User: The target is UPF0235 protein A2227_04950, from the Patescibacteria group.

Target sequence: MLSEFKKQLAEKKELYLRLKIRPGAGANKIKEIMSDDTVKIDIAAAPVKGKANDELAKFLAREFSVPRKNVIILSGAADKTKLVKILTKL

Starting nanobody, numbered sequentially along the chain: QVQLVESGGGLVQAGGSLRLSCAASGITDRNYYIGWYRQAPGKERELVAGIDLLSRLIYYADSVKGRFTISRDNAKNTVYLQMNSLKPEDTAVYYCAATKVSRVNPTYWGQGTQVTVSS

Predicted complex (target, then binder):
Amino acid sequence: MLSEFKKQLAEKKELYLRLKIRPGAGANKIKEIMSDDTVKIDIAAAPVKGKANDELAKFLAREFSVPRKNVIILSGAADKTKLVKILTKL
Amino acid sequence: QVQLVESGGGLVQAGGSLRLSCAASGITDRNYYIGWYRQAPGKERELVAGIDLLSRLIYYADSVKGRFTISRDNAKNTVYLQMNSLKPEDTAVYYCAATKVSRVNPTYWGQGTQVTVSS
């Protein structure tokens, strides 16, 4: 589901993602890519400030094979809609 | 095609203010992230402020929080960076960039505007 995004990251060394998050899910899961290319994600963490964001960053780090520090929530830390930057640093 | 033109750079004394403008053309929907980046000599380019046009969410780097304010004039397709309480370490070329937040993430850059803060 994320192959084009992974290709973007591999080629350009950076990737911007808009996410729509549903916390409190049973598992971390990529649900769909919306028509505006927003990625809907279920996060297996309580909708408690900081916990869902931490779980999201870990999930994306694993999904894109980058260090957790390379997943940066740019905007929307307290919001269901988030903008995230993912980097590959040398 | 997206085109970005920066203006408003210059020489200013420490503690002073400047307002940068980024005039954007060719942005036909709101699926863009508009960012101000800066690059000082010998350093990597860094994102200092940004606005997601679709969600309206705003980002500031820690180094500029409370001093810089990003805003948008929808009628003019222009994004502004108000820079207050400027410090010599803010000296850099400032770039405006637009990234379509799509699966491919094309990014369009302006040519940059020099900001020099003297002590």

Advisor: None of these binders has been made or tested, so every structure and binding effect here is a prediction.

User: How would Y33F, in the binder's CDR1, change its engagement with the target?

Advisor: It is predicted to strengthen engagement, and this variant becomes the parent. Either ring rests against Y16 and L83 on the target's strands, so this largely nonpolar spot may simply be better off without a hydroxyl. Elsewhere, the binder's L57 reaches the target's K82, while its R103 loses touch with the target's E4 and F5.

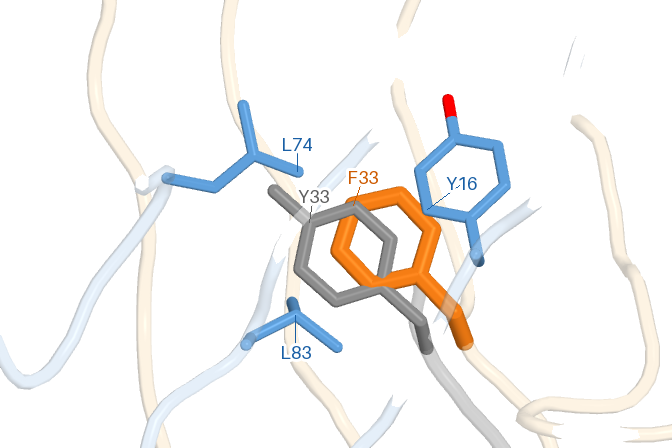
Y33F beside the target's Y16, L74 and L83, with the old side chain in gray, the new one in orange and target residues in blue. Throughout, dashed lines are the polar contacts of just the one model drawn; the text goes by what most predictions agree on, which may be fewer bonds.

User: Does the D52V variant, in CDR2, show enhanced affinity over the parent?

Advisor: No, predicted affinity is greatly diminished. D52 forms a salt bridge with the target's R18, and with valine there the binder has no reliably modelled position on the target. The likely cause is that valine offers the arginine neither a negative charge nor a hydrogen bond.

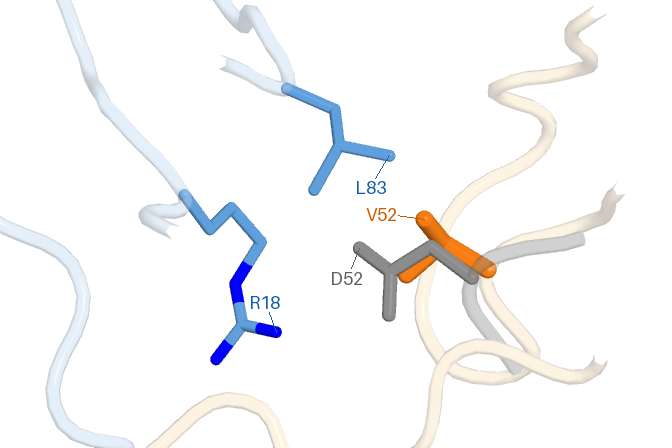
D52V with the target's R18 and L83.

User: Does N105Q, in CDR3, reduce the binder's affinity for the target?

Advisor: No, it leaves predicted affinity about as it is, and the mutation is not kept. In this parent, N105 hydrogen-bonds through its backbone to the target's Q8. The longer Q105 only grazes the target's Q8 and K12, so the extra reach finds little to hold.

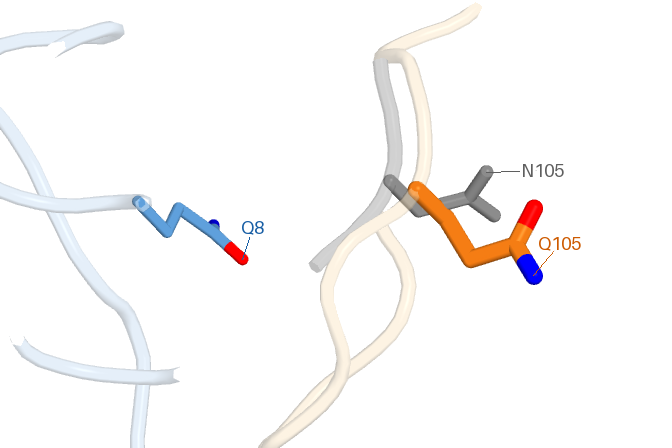
N105Q near the target's Q8.

User: Does the V101I variant, also in CDR3, bind more tightly than the parent?

Advisor: Yes, it is predicted to bind more tightly, and the parent now carries Y33F and V101I. Valine lies against the target's L17 and R18, and isoleucine keeps those contacts while extending to Y16. Its extra carbon probably fills space along that strand. Neighboring contacts shift too: the binder's S102 gives up a backbone hydrogen bond to the target's Y16, and its R103 regains the target's E4.

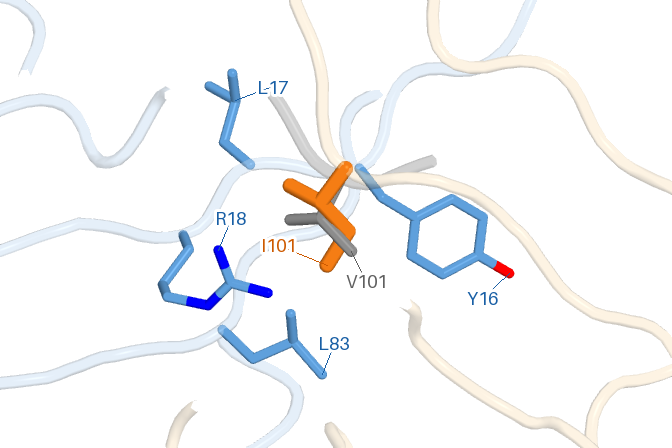
V101I with the target's Y16, L17, R18 and L83.

User: How would Y59L, in CDR2, change engagement?

Advisor: It weakens predicted engagement. Y59 leans on the target's L74, whereas leucine touches both L74 and S75. Touching more residues need not mean a better fit, and the broad, flat ring may cover L74 better than a branched side chain does.

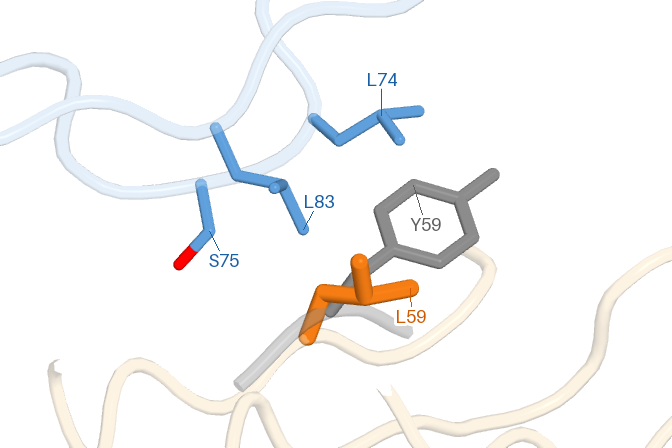
Y59L with the target's L74, S75 and L83.

User: Does Y59R, at the same position, enhance affinity over the parent?

Advisor: No, computed affinity is sharply diminished. The tyrosine's contact with the target's L74 gives way to a complex that cannot be modelled with confidence. A flexible, charged side chain is presumably a poor partner for that leucine. Both substitutions point to a preference for the ring, so Y59 stays.

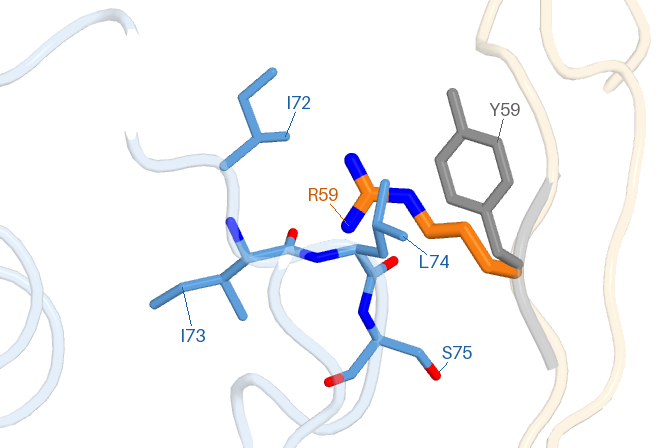
Y59R, laid onto the parent's pose, with the target's I72, I73, L74 and S75.

User: Does D52Y reduce the binder's affinity?

Advisor: Yes, it is predicted to reduce it severely. Tyrosine cannot reproduce the salt bridge to the target's R18, and again no dependable binding arrangement emerges. With a small nonpolar residue and a large aromatic one faring similarly, the lost charge is the simplest explanation.

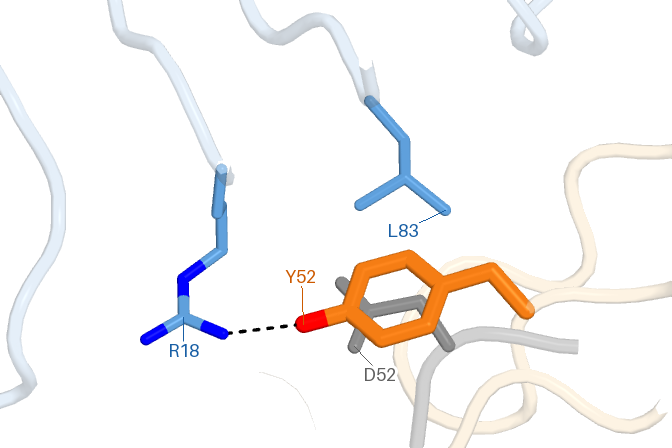
D52Y with the target's R18 and L83.

User: With V101I now in place, does the N105Q variant bind more tightly than the parent?

Advisor: Yes, it binds more tightly in the prediction, and N105Q joins Y33F and V101I in the parent. Here asparagine and glutamine make the same contacts: both nestle against the target's Q8 and Y16, with one hydrogen bond from their own backbone to Q8 and another to the backbone of Y16. That leaves the gain unexplained. Since the same mutation was neutral before, I101 may position the loop so that the longer amide fits better.

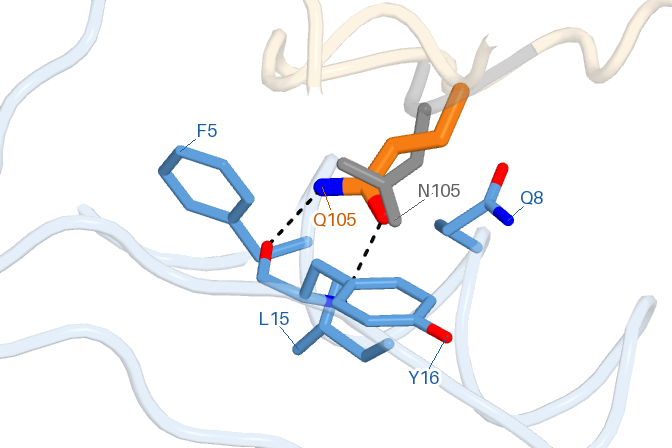
N105Q with the target's F5, Q8, L15 and Y16.

User: How would S102D, in CDR3, change engagement with the target?

Advisor: It greatly weakens modelled engagement. Serine just brushes the target's F5 and D37, and aspartate brushes only D37. Placing one negative charge beside another may unsettle the loop. In keeping with that, the binder's I101 loses the target's L17, and its Q105 loses Q8.

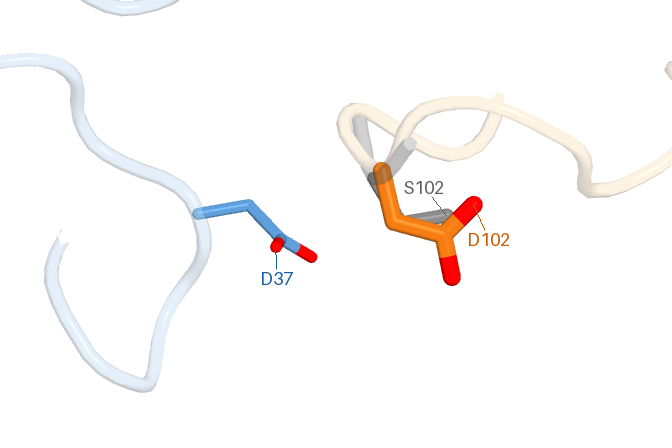
S102D beside the target's D37.

User: Does the S55L variant, in CDR2, show enhanced affinity?

Advisor: No, predicted affinity is much diminished. Serine sits at the fringe of the target's R18 and T81, and leucine presses against both. Meanwhile, the binder's N31 loses its hydrogen bond to the backbone of the target's D36, and I101 loses the target's L17. The added bulk may crowd R18 and nudge the binder out of place.

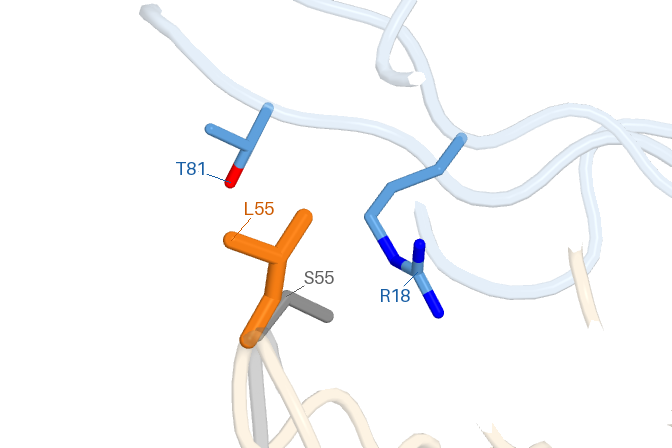
S55L with the target's R18 and T81.

User: Does R103F, in CDR3, reduce affinity?

Advisor: Yes, it reduces computed affinity by a wide margin. R103 lies along the target's E4, F5 and I33 and forms salt bridges with E4 and D37. Phenylalanine touches F5 and Q8 on the target's helix but cannot pair with either acid, which probably accounts for much of the loss. The binder's Q105 also loses its hydrogen bonds to the target's Q8 and Y16.

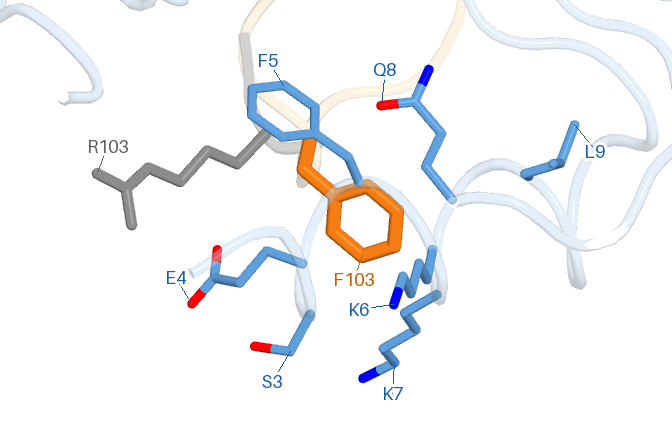
R103F beside the target's residues S3 through L9, including E4, F5 and Q8.

User: Does the F33V variant bind more tightly than the parent?

Advisor: No, predicted binding is weaker. Phenylalanine spans the target's Y16 and L83, while valine reaches only L83, and the binder's I101 slips off the target's L17. Being nonpolar seems insufficient here without the size to cover both residues.

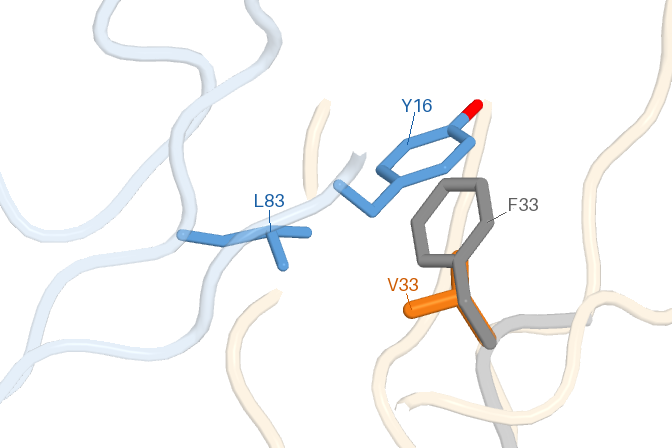
F33V with the target's Y16 and L83.

User: How would Y32F, in CDR1, change engagement?

Advisor: It leaves predicted engagement essentially unchanged, and Y32 is retained. Either ring makes only glancing contact with the target's R18, so the hydroxyl appears to matter little. A new contact between the binder's S102 and the target's D37 brings no evident benefit.

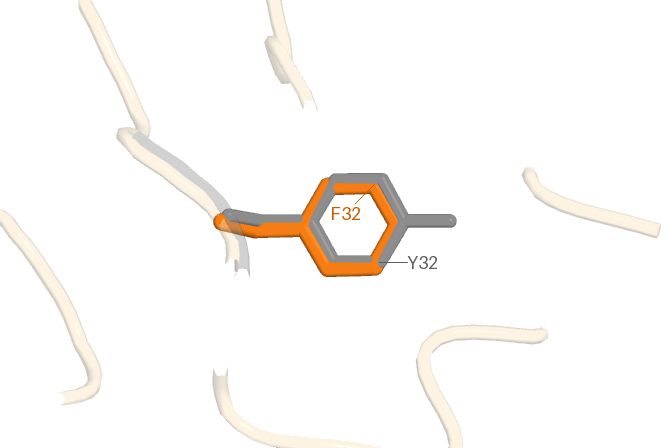
Y32F, with no target residue close enough to be drawn.

User: Does the R103K variant show enhanced affinity over the parent?

Advisor: No, expected affinity is greatly diminished even though the charge is conserved. Lysine keeps the salt bridge to the target's D37 and adds a backbone hydrogen bond to Q8, but it gives up arginine's contacts with E4, F5 and I33. The binder's Q105 again loses its hydrogen bonds. Arginine's longer reach and broad, flat tip probably let it engage both acids in a way lysine cannot.

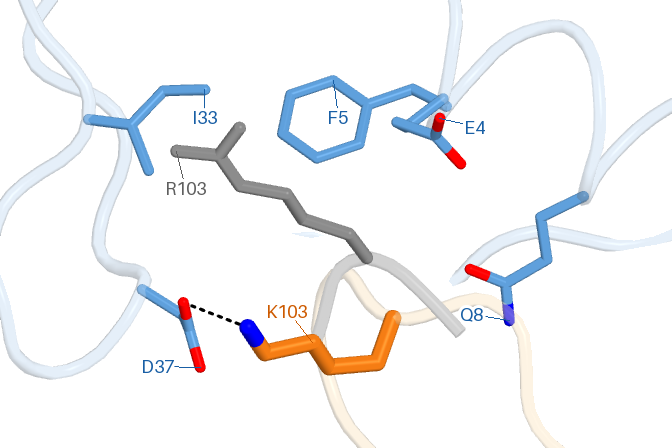
R103K with the target's E4, F5, Q8, I33 and D37.

User: Does F33D reduce the binder's affinity?

Advisor: Yes, predicted affinity drops steeply. The ring that covered the target's Y16 and L83 is gone, and the binder's placement becomes uncertain. Aspartate is short, like valine, and would also bring a charge into a largely nonpolar patch, which may be why it fares worse still.

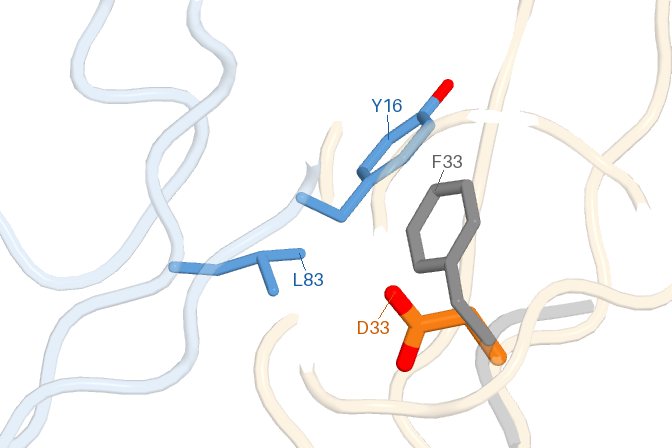
F33D, laid onto the parent's pose, with the target's Y16 and L83.

User: Does the L54F variant, in CDR2, bind more tightly?

Advisor: No, modelled binding is far weaker. Leucine fits against the target's R18 and D36, while phenylalanine keeps only R18. That small change does not fully explain so large a drop, though the rigid ring may be too bulky for the space beside the arginine.

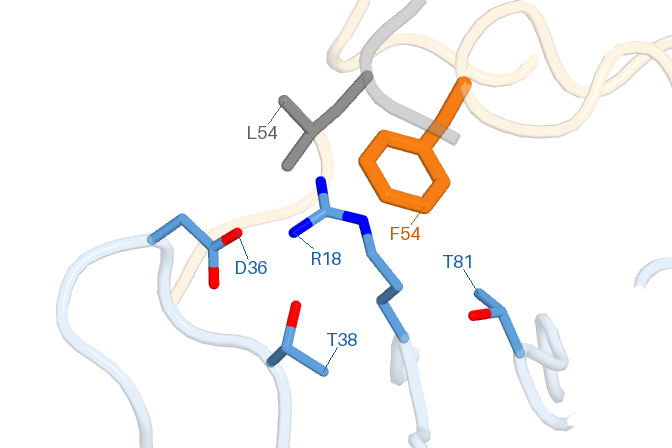
L54F with the target's R18, D36, T38 and T81.

User: How would R103D change engagement?

Advisor: It is predicted to weaken engagement drastically. Arginine's salt bridges to the target's E4 and D37 disappear, along with its contacts with F5 and I33. Aspartate is left with hydrogen bonds from its backbone to the target's Q8 and K12, suggesting that the loop shifts away from acids that would now repel it.

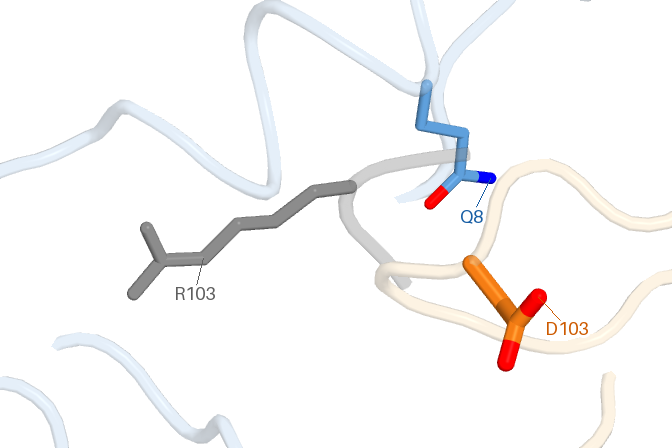
R103D near the target's Q8, with the parent laid onto the variant's pose.

User: Does F33Y, which restores the starting residue, enhance affinity over the current parent?

Advisor: No, predicted affinity is heavily diminished. Tyrosine still meets the target's Y16 and L83, as phenylalanine does. However, the binder's I101 loses the target's Y16 and L17, and Q105 no longer rests against Y16. New contacts with the target's L74 and S75 do not compensate. The hydroxyl may interfere with how CDR3 settles around Y16, and perhaps costs more now that positions 101 and 105 are larger.

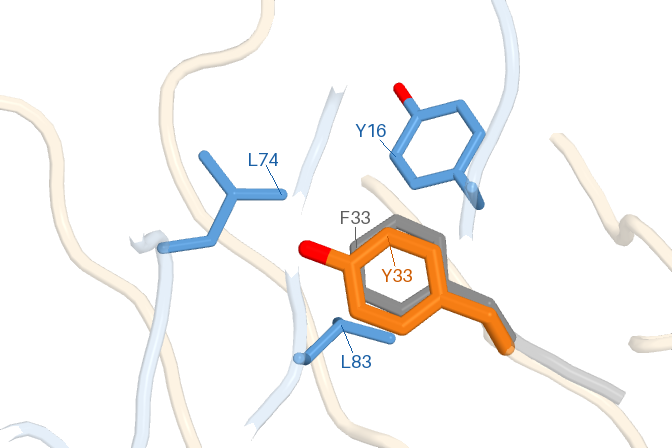
F33Y with the target's Y16, L74 and L83.

User: Does S102T reduce affinity?

Advisor: No, computed affinity stays about level, and the mutation is not carried forward. Serine only skims the target's F5 and D37, while threonine sits more firmly against D37, and the binder's R103 adds a backbone hydrogen bond to that residue. A small neutral side chain seems acceptable here, with no clear reward for the extra contact.

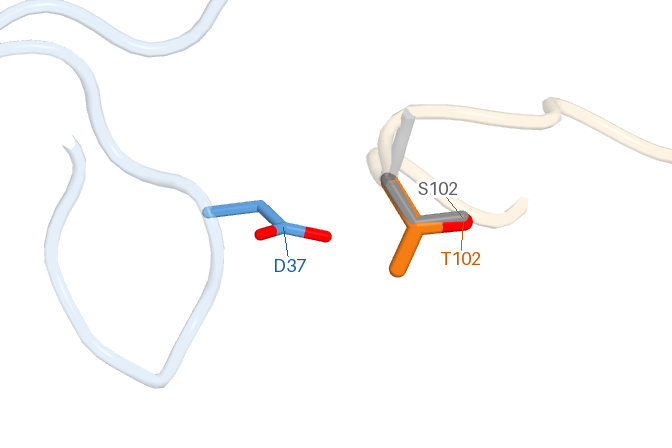
S102T beside the target's D37.

User: Which design is best overall, and what does this target want from a binder?

Advisor: The best carries Y33F, V101I and N105Q. It is predicted to bind far better than the starting nanobody, with a confidently modelled interface.

Its sequence is: QVQLVESGGGLVQAGGSLRLSCAASGITDRNYFIGWYRQAPGKERELVAGIDLLSRLIYYADSVKGRFTISRDNAKNTVYLQMNSLKPEDTAVYYCAATKISRVQPTYWGQGTQVTVSS

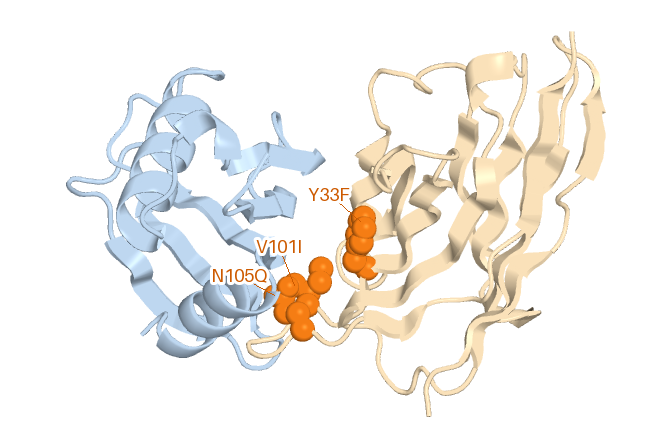
The whole final complex, with the target in pale blue, the binder in pale orange and the side chains that differ from the start as orange spheres.

The predictions favor close nonpolar cover of the target's strands. That means phenylalanine at binder position 33 over Y16 and L83, isoleucine at 101 along Y16, L17 and R18, and tyrosine at 59 against L74. Once I101 is present, they prefer glutamine at 105, between the target's Q8 and Y16.

They also favor two charged anchors on the binder: D52, facing the target's R18, and R103, pairing with the target's E4 and D37. The binder's N31, Y37, L57 and I58 contribute further contacts but are not varied, so their preferences remain open.

The changes to avoid, by these predictions, are replacing either anchor, even with lysine at 103, adding bulk at 54 or 55, and placing an acid at 102. Positions 33 and 59 do worse with smaller or charged side chains, and 33 is best left without a hydroxyl. The conservative mutations Y32F and S102T are tolerated but offer no predicted gain.